A histidine on a helix is the most distinctive residue of this site on protein CrdC from Archangium gephyra. Beside it lie greasy strand residues and scattered charges of both signs, so a binder meets oily and polar ground together. The binder is an antibody Fv, a paired heavy and light chain, numbered sequentially along each chain. Nothing here is measured in a laboratory: the structures are modelled, and each effect is called from a computed judgement of the interface.

Target, CrdC: MATGSRSITGMLLCRAGHQRVAFSAHEVATIESPGTFGGLAGSACQAFGAATGAERILVAASGEAVGVDALEIDSEPHTVLPAPTVLERVAGGSLRGFVQLRGGLWPLMSLVEFGRFLAPGAREAA

Starting binder, heavy and light chains: VH: QVQLQESGPGLVKPSETLSLTCSVSGGSVSSYQSTWIRQPPGKGLEWVGYINRLKHERYNPSLKSRITISVAPSKNHFSLELTSMTAADTAVYYCARTEVSDDILVEYWGQGTLVTVSS VL: DIVMTQSPVSLPVTPGEPASISCNSSQSSLDEYYFVILDWYLQKPGQSPKLMIYLFSINVFGVPDRFSGSGSGTDFTLKISRVEAEDVGVYYCMQKINFLYTFGPGTRVDIK

Here is the predicted structure of the unmutated complex.
């Protein structure tokens, strides 16, 4: 490979239920509350069994939305570790890799792809 | 390479409706927040409103009853209508769009167009 | 109502010196865990505004690392470690809360 490692600067470090997940910050257009978001606020909560009533909703500029329980911003550069091929296939493009931080391994997710995956139209007819 | 260009009248009479159009060229239609901002001469910036890809609309509460923002996808335009214009609405009006390409956030602005409300 | 303040209103600088601009928003009746997003814009003389920093601390691609943002809650700071002549203009913070965008009143940065 011409470049051996990938790097990311700017992440949202999130908790959804018992899961730690990171998103690329540049994909986030707004962060909203369930009480004020009129769209499909519950899609991420359904996938992760997120805590009830305490969600923050990450909304991409293209409109995809993912609910999480808590978040904070990380503005430092981090090395992105590649995911095993089998995990990339199962995640359908939502998983970008992993970052090592705070004594743990955090999946780095695409907000746009994960939000599309969680959309109710992707799981069932209305 | 995305370019935004505002067009519309430079002079509007009191009580009339302002109608502005923002033309988007040279870019991906994957951008999602089409926004209007204004700046009274010699003063600061004021957000007017936006419309996103999902057609969610948000407007400045002080202007909300007078604003309509709409999209014309076939012409790659979006528009602002502001009713019941007064001298307080004299400003440079900007359009803007936010895009993400190759994991890079970019925000494009038009050059702005001065709208004067004069009897 | 959300009120944004910026200080100072005007900041004369000498090239090579550091500069610091503060932005503060009034607290509303919102839930304490509601996250406030704050961006920084620069409007150079005769130009349209340009987004410099988003999510209070992340530089837009191409923005020099001499610019840095920080803050928490309702108090935010933009710092320029070494001011250059091209950095003059009006700096605006913009808060995103409850789907509403509110600009601060601006801080004018000029060369002494």
């Amino acid at each position: 490979m011409a470049t051996g490692s990938r790097s990311i600067t700017g992440m949202l470090l999130c908790r959804a239920g018992h899961q730690r997940v990171a998103f690329s910050a540049h994909e986030v257009a707004t962060i909203e509350s369930p009480g004020t978001f009129g769209g499909l606020a519950g899609s991420a909560c359904q996938a992760f069994g997120a805590a009830t009533g305490a969600e923050r909703i990450l909304v991409a500029a293209s409109g995809e939305a993912v609910g999480v329980d808590a978040l904070e911003i990380d503005s430092e550069p981090h090395t992105v570790l590649p995911a095993p091929t089998v995990l990339e296939r199962v995640a359908g493009g939502s998983l970008r890799g992993f970052v090592q931080l705070r004594g743990g391994l955090w999946p780095l997710m695409s907000l746009v792809e994960f939000g599309r995956f969680l959309a109710p139209g992707a799981r069932e007819a209305a | 390479q995305v370019q935004l260009q505002e067009s519309g009248p430079g002079l509007v009479k009191p009580s009339e409706t302002l109608s502005l159009t923002c033309s988007v060229s040279g870019g991906s239609v994957s951008s999602y927040q089409s926004t209007w901002i204004r700046q009274p001469p010699g003063k600061g910036l004021e957000w007017v409103g936006y419309i996103n890809r999902l057609k969610h609309e948000r407007y400045n509460p002080s202007l909300k009853s007078r604003i309509t923002i709409s999209v014309a996808p076939s012409k790659n335009h979006f528009s602002l209508e502001l009713t019941s214009m007064t001298a307080a609405d004299t400003a440079v009006y900007y359009c803007a769009r936010t895009e993400v390409s190759d994991d890079i956030l970019v925000e494009y602005w038009g050059q702005g167009t001065l709208v004067t409300v004069s009897s | 109502d959300i009120v944004m303040t910026q200080s100072p209103v005007s900041l004369p600088v000498t090239p090579g010196e550091p500069a610091s601009i503060s932005c503060n928003s009034s607290q509303s009746s919102l839930d304490e865990y509601y996250f406030v997003i704050l961006d920084w814009y620069l409007q150079k003389p005769g130009q349209s505004p340009k987004l410099m920093i988003y999510l209070f601390s992340i530089n837009v691609f191409g923005v020099p690392d001499r610019f840095s943002g920080s803050g928490s809650g309702t108090d935010f700071t933009l710092k320029i470690s070494r001011v250059e002549a091209e950095d003059v203009g009006v700096y605006y913070c913009m808060q995103k809360i409850n789907f509403l965008y509110t600009f601060g009143p601006g801080t004018r940065v000029d060369i002494k």

The histidine is target H26. In the starting model, heavy-chain V100, D103 and L105 in CDR-H3 pack on it, as does light-chain Y54. Light-chain F35, I37, L55, F56 and I58 cover the oily patch around target I31, L71 and I73. Heavy-chain R53, in CDR-H2, pairs with target E64.

The first step is light-chain F99T, in CDR-L3. With F99T, the binder is predicted to hold the target about as firmly. F99 packs on target E32, T36 and F37; T99 only grazes E32 and T36. The smaller side chain gives up aromatic contact, yet the model shows no clear cost, so this packing is probably not critical. The running best is unchanged.

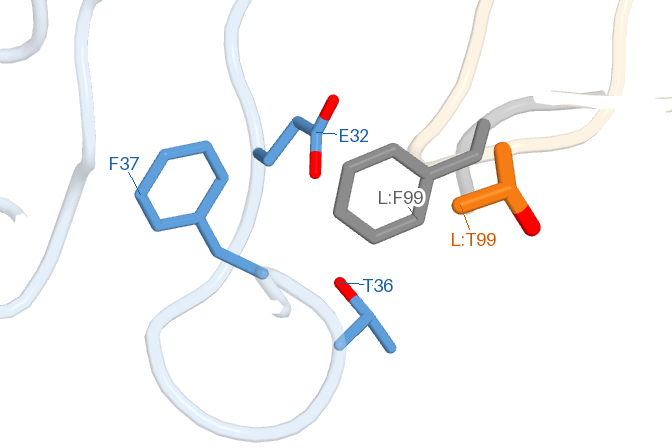
Light-chain F99T, with the old side chain in gray, the new one in orange and target residues E32, T36 and F37 in blue. Only one of the repeated predictions is pictured each time, with dashes for its possible hydrogen bonds; the text follows the consensus of the predictions, so the two can differ.

The next step is heavy-chain L105R, in CDR-H3. L105R is expected to improve binding. L105 packs on target H26; R105 keeps that contact, and its side chain adds a hydrogen bond to the backbone of V28. A likely reason is that arginine offers polarity where leucine has none. This design becomes the running best.

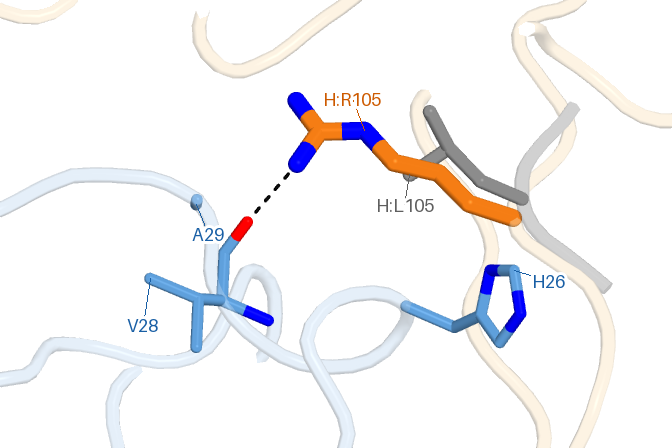
Heavy-chain L105R, with target residues H26, V28 and A29.

Now heavy-chain H56R, in CDR-H2. The H56R variant, set against the running best, is a weaker predicted binder of the target. H56 lightly touches target G63, while R56 brushes G39 instead. Heavy-chain R53 loses its backbone pairing with S62, and light-chain N98 and F99 lose contacts with T36 and E32. Perhaps the larger, charged side chain finds no partner here. The mutation is not kept.

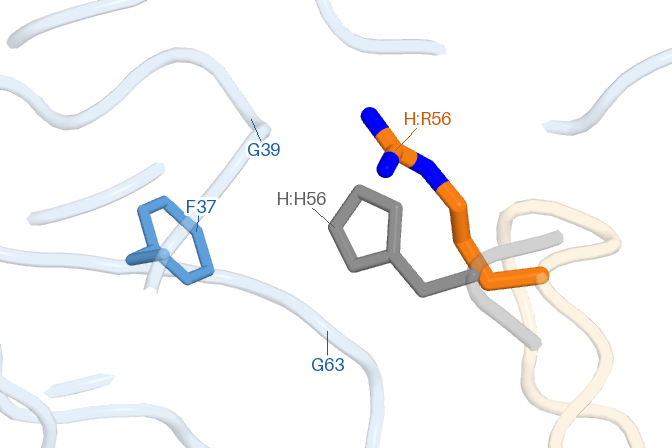
Heavy-chain H56R, with target residues F37, G39 and G63.

This step pairs heavy-chain V100P, in CDR-H3, with light-chain E32P, in CDR-L1. The binder carrying both is predicted to underperform the running best by a wide margin. V100 packs on target H26 and E27, whereas light-chain E32 has no lasting contact. The model cannot place the double mutant reliably, so its contacts explain little, and the pair alone cannot say which proline matters. The running best stands.

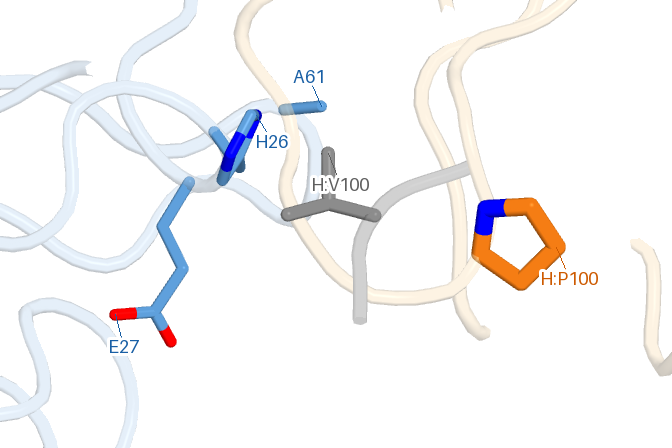
Heavy-chain V100P, laid onto the earlier design's pose, with target residues H26, E27 and A61.

Heavy-chain V100P is then tried alone. Honestly, the V100P mutant looks like a large step backward in the prediction. Again the model gives no trustworthy placement for P100, and the packing of V100 on H26 and E27 has no dependable replacement. Proline's rigid ring probably disturbs the loop. This mutation suffices for a large predicted loss, leaving any effect of E32P unresolved. It is dropped.

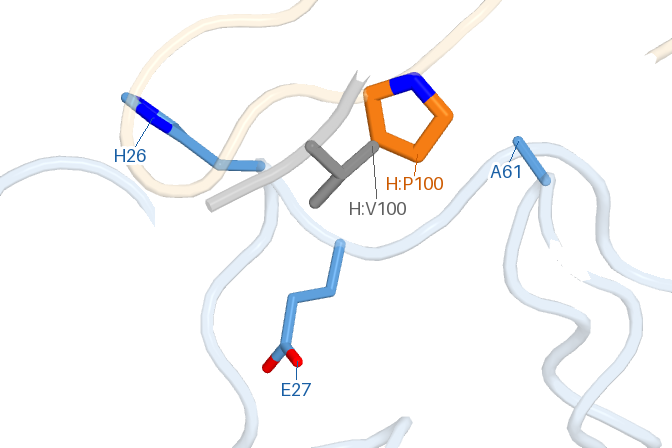
Heavy-chain V100P alone, with target residues H26, E27 and A61.

Heavy-chain S31D, in CDR-H1, follows. With S31D, the overall complex seems about as tightly bound in the model. S31 only grazes target S62, and D31 makes no lasting contact. Light-chain Y34 gains packing on T36. The new charge probably matters little because it meets nothing. The running best does not change.

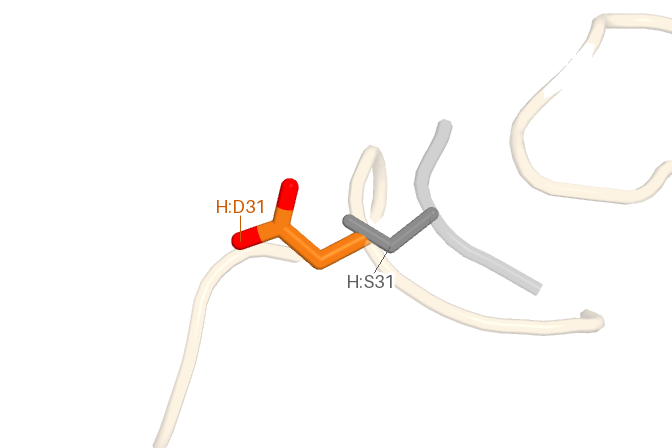
Heavy-chain S31D, with no target residue close enough to be drawn.

Three mutations come together here: heavy-chain D102E in CDR-H3, light-chain I37V in CDR-L1 and light-chain Y54S in the framework. With all three, the binder is predicted to hold the target about as firmly. E102 keeps the salt bridge with target R96, as expected of another acid. V37 still packs on I31 and also reaches T30. S54 gives up Y54's packing on A25 and H26 for a light touch on V28. Individual effects could be cancelling, and the trio is not carried forward.

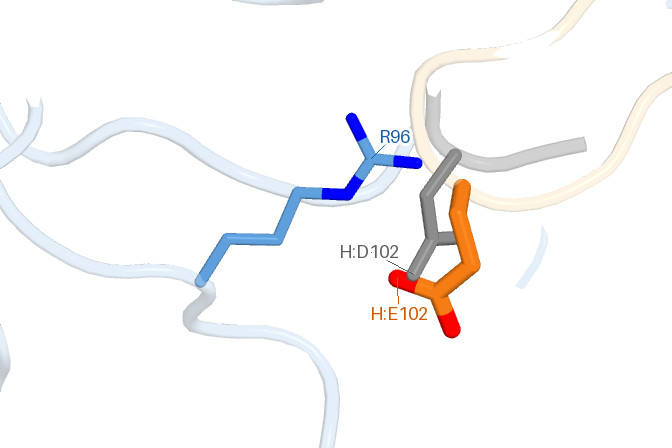
Heavy-chain D102E, with target residue R96.

Next come heavy-chain Y32R, in CDR-H1, and light-chain Y101H, in CDR-L3. Together, Y32R and Y101H are expected to weaken binding greatly. Y32 just touches target A61 and S62, and Y101 packs on T30. Neither replacement has a reliable modelled position, so the contacts do not explain the size of the loss or divide the blame. The running best remains in place.

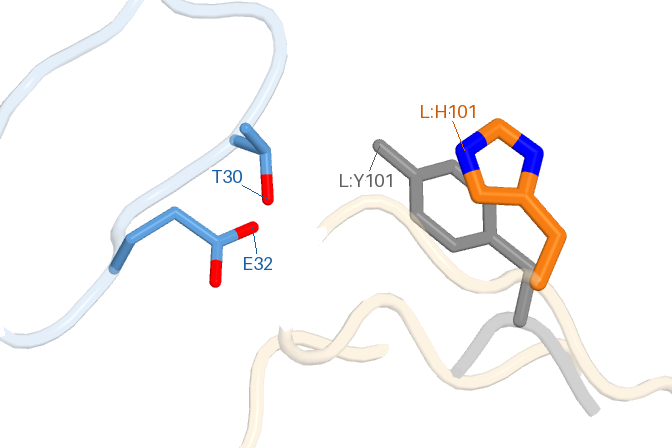
Light-chain Y101H, with target residues T30 and E32.

This step changes light-chain Y54N, in the framework, and I58Y, in CDR-L2. The Y54N and I58Y variant, set against the running best, is a far weaker predicted binder. N54 swaps packing on target A25 and H26 for a hydrogen bond to H26. Y58 leaves I73, packs on T9, G10 and S75, and bonds through its side chain to the backbone of D74. Heavy-chain R105 also loses its packing on H26. The bulkier Y58 may fit poorly beside the oily patch, but the pair is not separated. Neither mutation is kept.

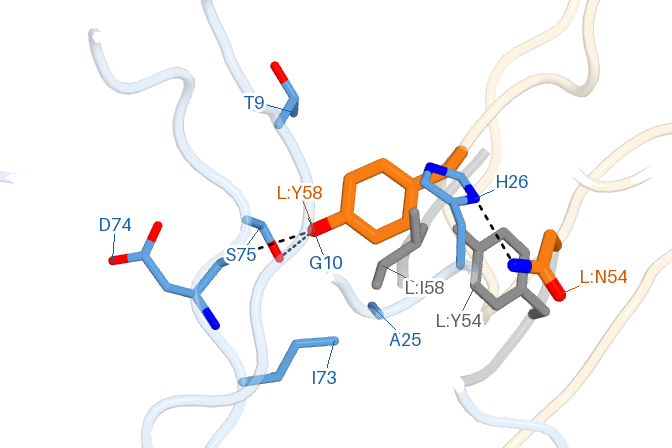
Light-chain I58Y and Y54N, with target residues T9, G10, A25, H26, I73, D74 and S75.

Heavy-chain R53Y, in CDR-H2, joins light-chain N98Y, in CDR-L3. The binder carrying both is predicted to outperform the running best. R53 pairs with target E64 but sits near the like charge of R116; Y53 gives up both and keeps packing on S62. Y98 still packs on T36 and keeps its backbone bond to E32, without N98's side-chain bond to T36. Relief from the R116 repulsion may help, though N98Y could equally contribute. This design becomes the running best.

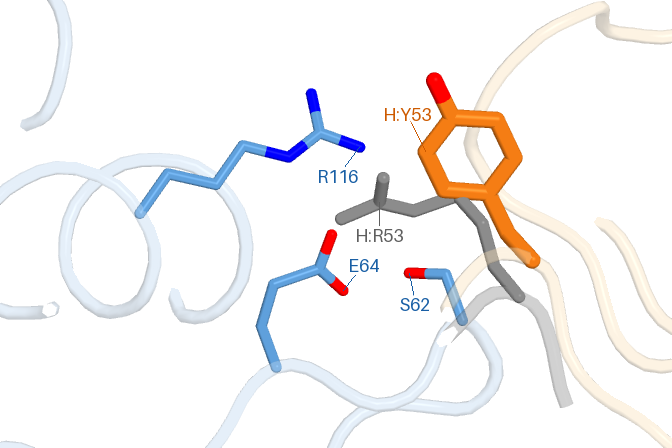
Heavy-chain R53Y, with target residues S62, E64 and R116.

Heavy-chain D103G, in CDR-H3, and light-chain I37Q, in CDR-L1, are next. Honestly, the D103G and I37Q mutant looks like a step backward in the prediction. D103's salt bridge with target R6 goes, and G103 only brushes H26. Q37 keeps packing on T30 and I31 and adds a side-chain bond to the backbone of I31. With losses and gains mixed, the contacts do not settle the cause. The running best holds.

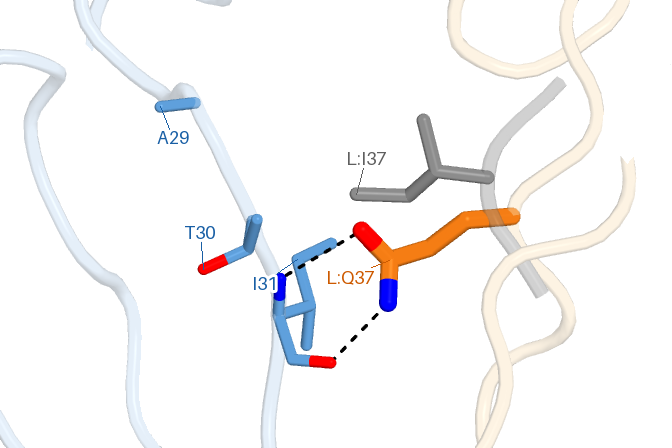
Light-chain I37Q, with target residues A29, T30 and I31.

Light-chain I37Q returns with heavy-chain Q33R, in CDR-H1, and Y53G, in CDR-H2. With all three, the overall complex seems more tightly bound in the model. R33 still packs on target A61, G53 pairs with S62 through its backbone, and Q37 again bonds to the backbone of I31. Elsewhere, heavy-chain R58 pairs with target E32, and light-chain D31 with target R56. These opposite-charge pairs plausibly help, but no single mutation earns the credit. All three are carried forward in the new running best.

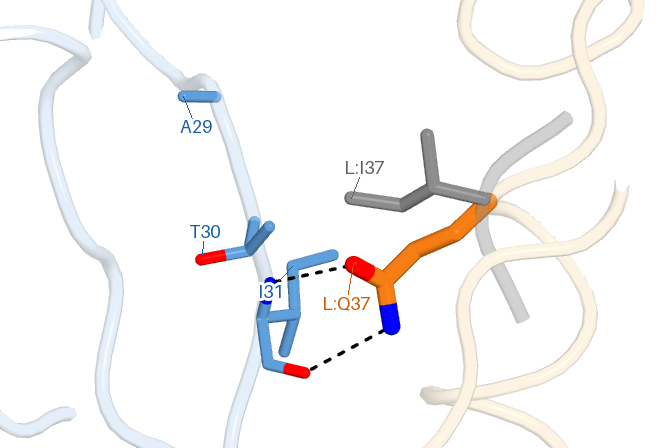
Light-chain I37Q, tried with two heavy-chain mutations, with target residues A29, T30 and I31.

Heavy-chain D103G now comes with light-chain Y98N, in CDR-L3. With both, the binder is predicted to hold the target about as firmly. D103's salt bridge with target R96 gives way to a backbone bond from G103 to H26. N98 keeps packing on T36 and adds a side-chain bond to it. That polar bond may offset the lost aromatic ring, but the two effects are not separated. The running best is retained.

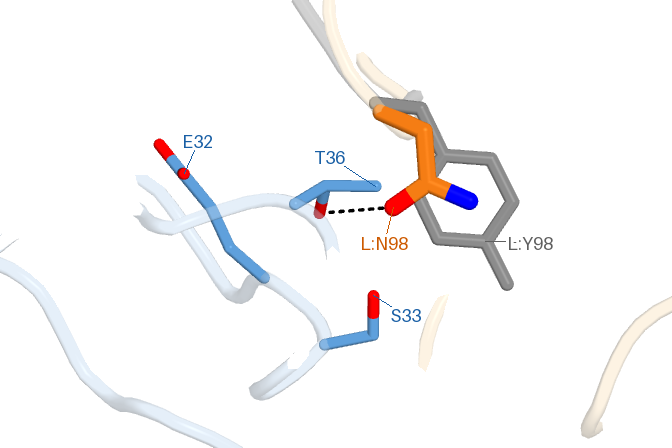
Light-chain Y98N, with target residues E32, S33 and T36.

Heavy-chain Y32G, in CDR-H1, and G53R, in CDR-H2, are combined with light-chain Y33D, in CDR-L1. Together, Y32G, G53R and Y33D are expected to weaken binding. G32 still grazes target A61 and S62. R53 regains its salt bridge with E64 but again sits near R116. D33 only touches S33 and R56, where Y33 packs on R56, A70 and L71. The smaller acid probably covers less of this surface, though the three effects remain tangled. The running best is kept.

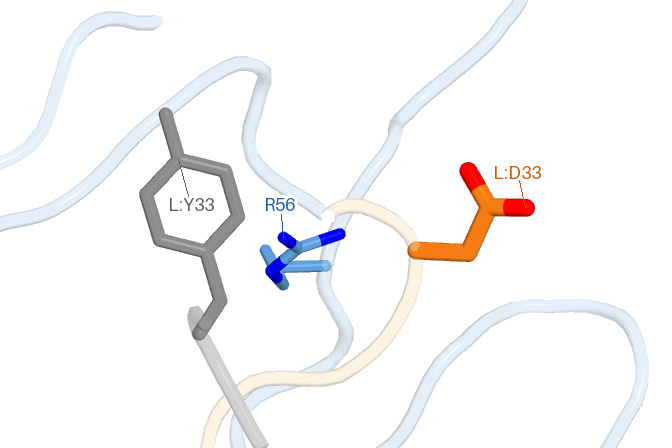
Light-chain Y33D, with the old binder laid onto the new pose and target residue R56.

The overall best is therefore the design with heavy-chain Q33R, R53G and L105R and light-chain I37Q and N98Y. It is predicted to be far better than the start, with moderate confidence in its interface.

Final binder, heavy and light chains: VH: QVQLQESGPGLVKPSETLSLTCSVSGGSVSSYRSTWIRQPPGKGLEWVGYINGLKHERYNPSLKSRITISVAPSKNHFSLELTSMTAADTAVYYCARTEVSDDIRVEYWGQGTLVTVSS VL: DIVMTQSPVSLPVTPGEPASISCNSSQSSLDEYYFVQLDWYLQKPGQSPKLMIYLFSINVFGVPDRFSGSGSGTDFTLKISRVEAEDVGVYYCMQKIYFLYTFGPGTRVDIK

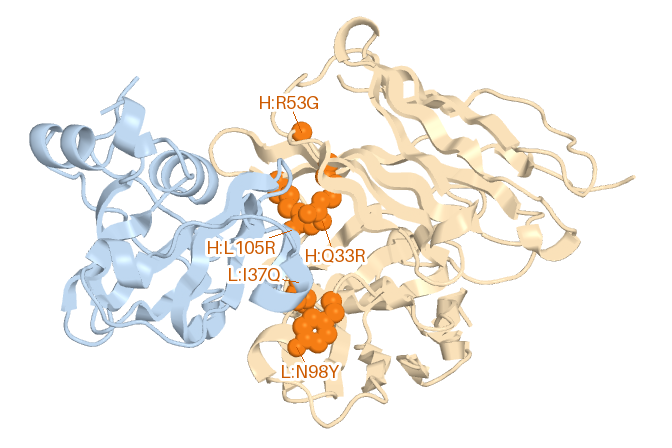
The whole final complex, with the target in pale blue, the binder in pale orange and the side chains that differ from the start as orange spheres.

For this target, the predictions favor a polar, positively charged side chain at heavy-chain 105, beside H26 and V28; that gain is seen in isolation. They favor valine over proline at heavy-chain 100, and histidine over arginine at heavy-chain 56. At heavy-chain 53, tyrosine and then glycine appear in better designs, and arginine's return in a worse one, which suggests avoiding positive charge near R116, though other mutations always came along. Light-chain 37 tolerates valine or glutamine over T30 and I31 in some combinations. Keeping isoleucine at light-chain 58 and tyrosine at light-chain 33 looks prudent, but neither is tested alone. Light-chain 99 accepts a smaller side chain, and light-chain 98 may accept asparagine or tyrosine against T36. Acids at heavy-chain 102 and 103 can pair with R96, yet the mixed results with D103G leave the need for the second one open.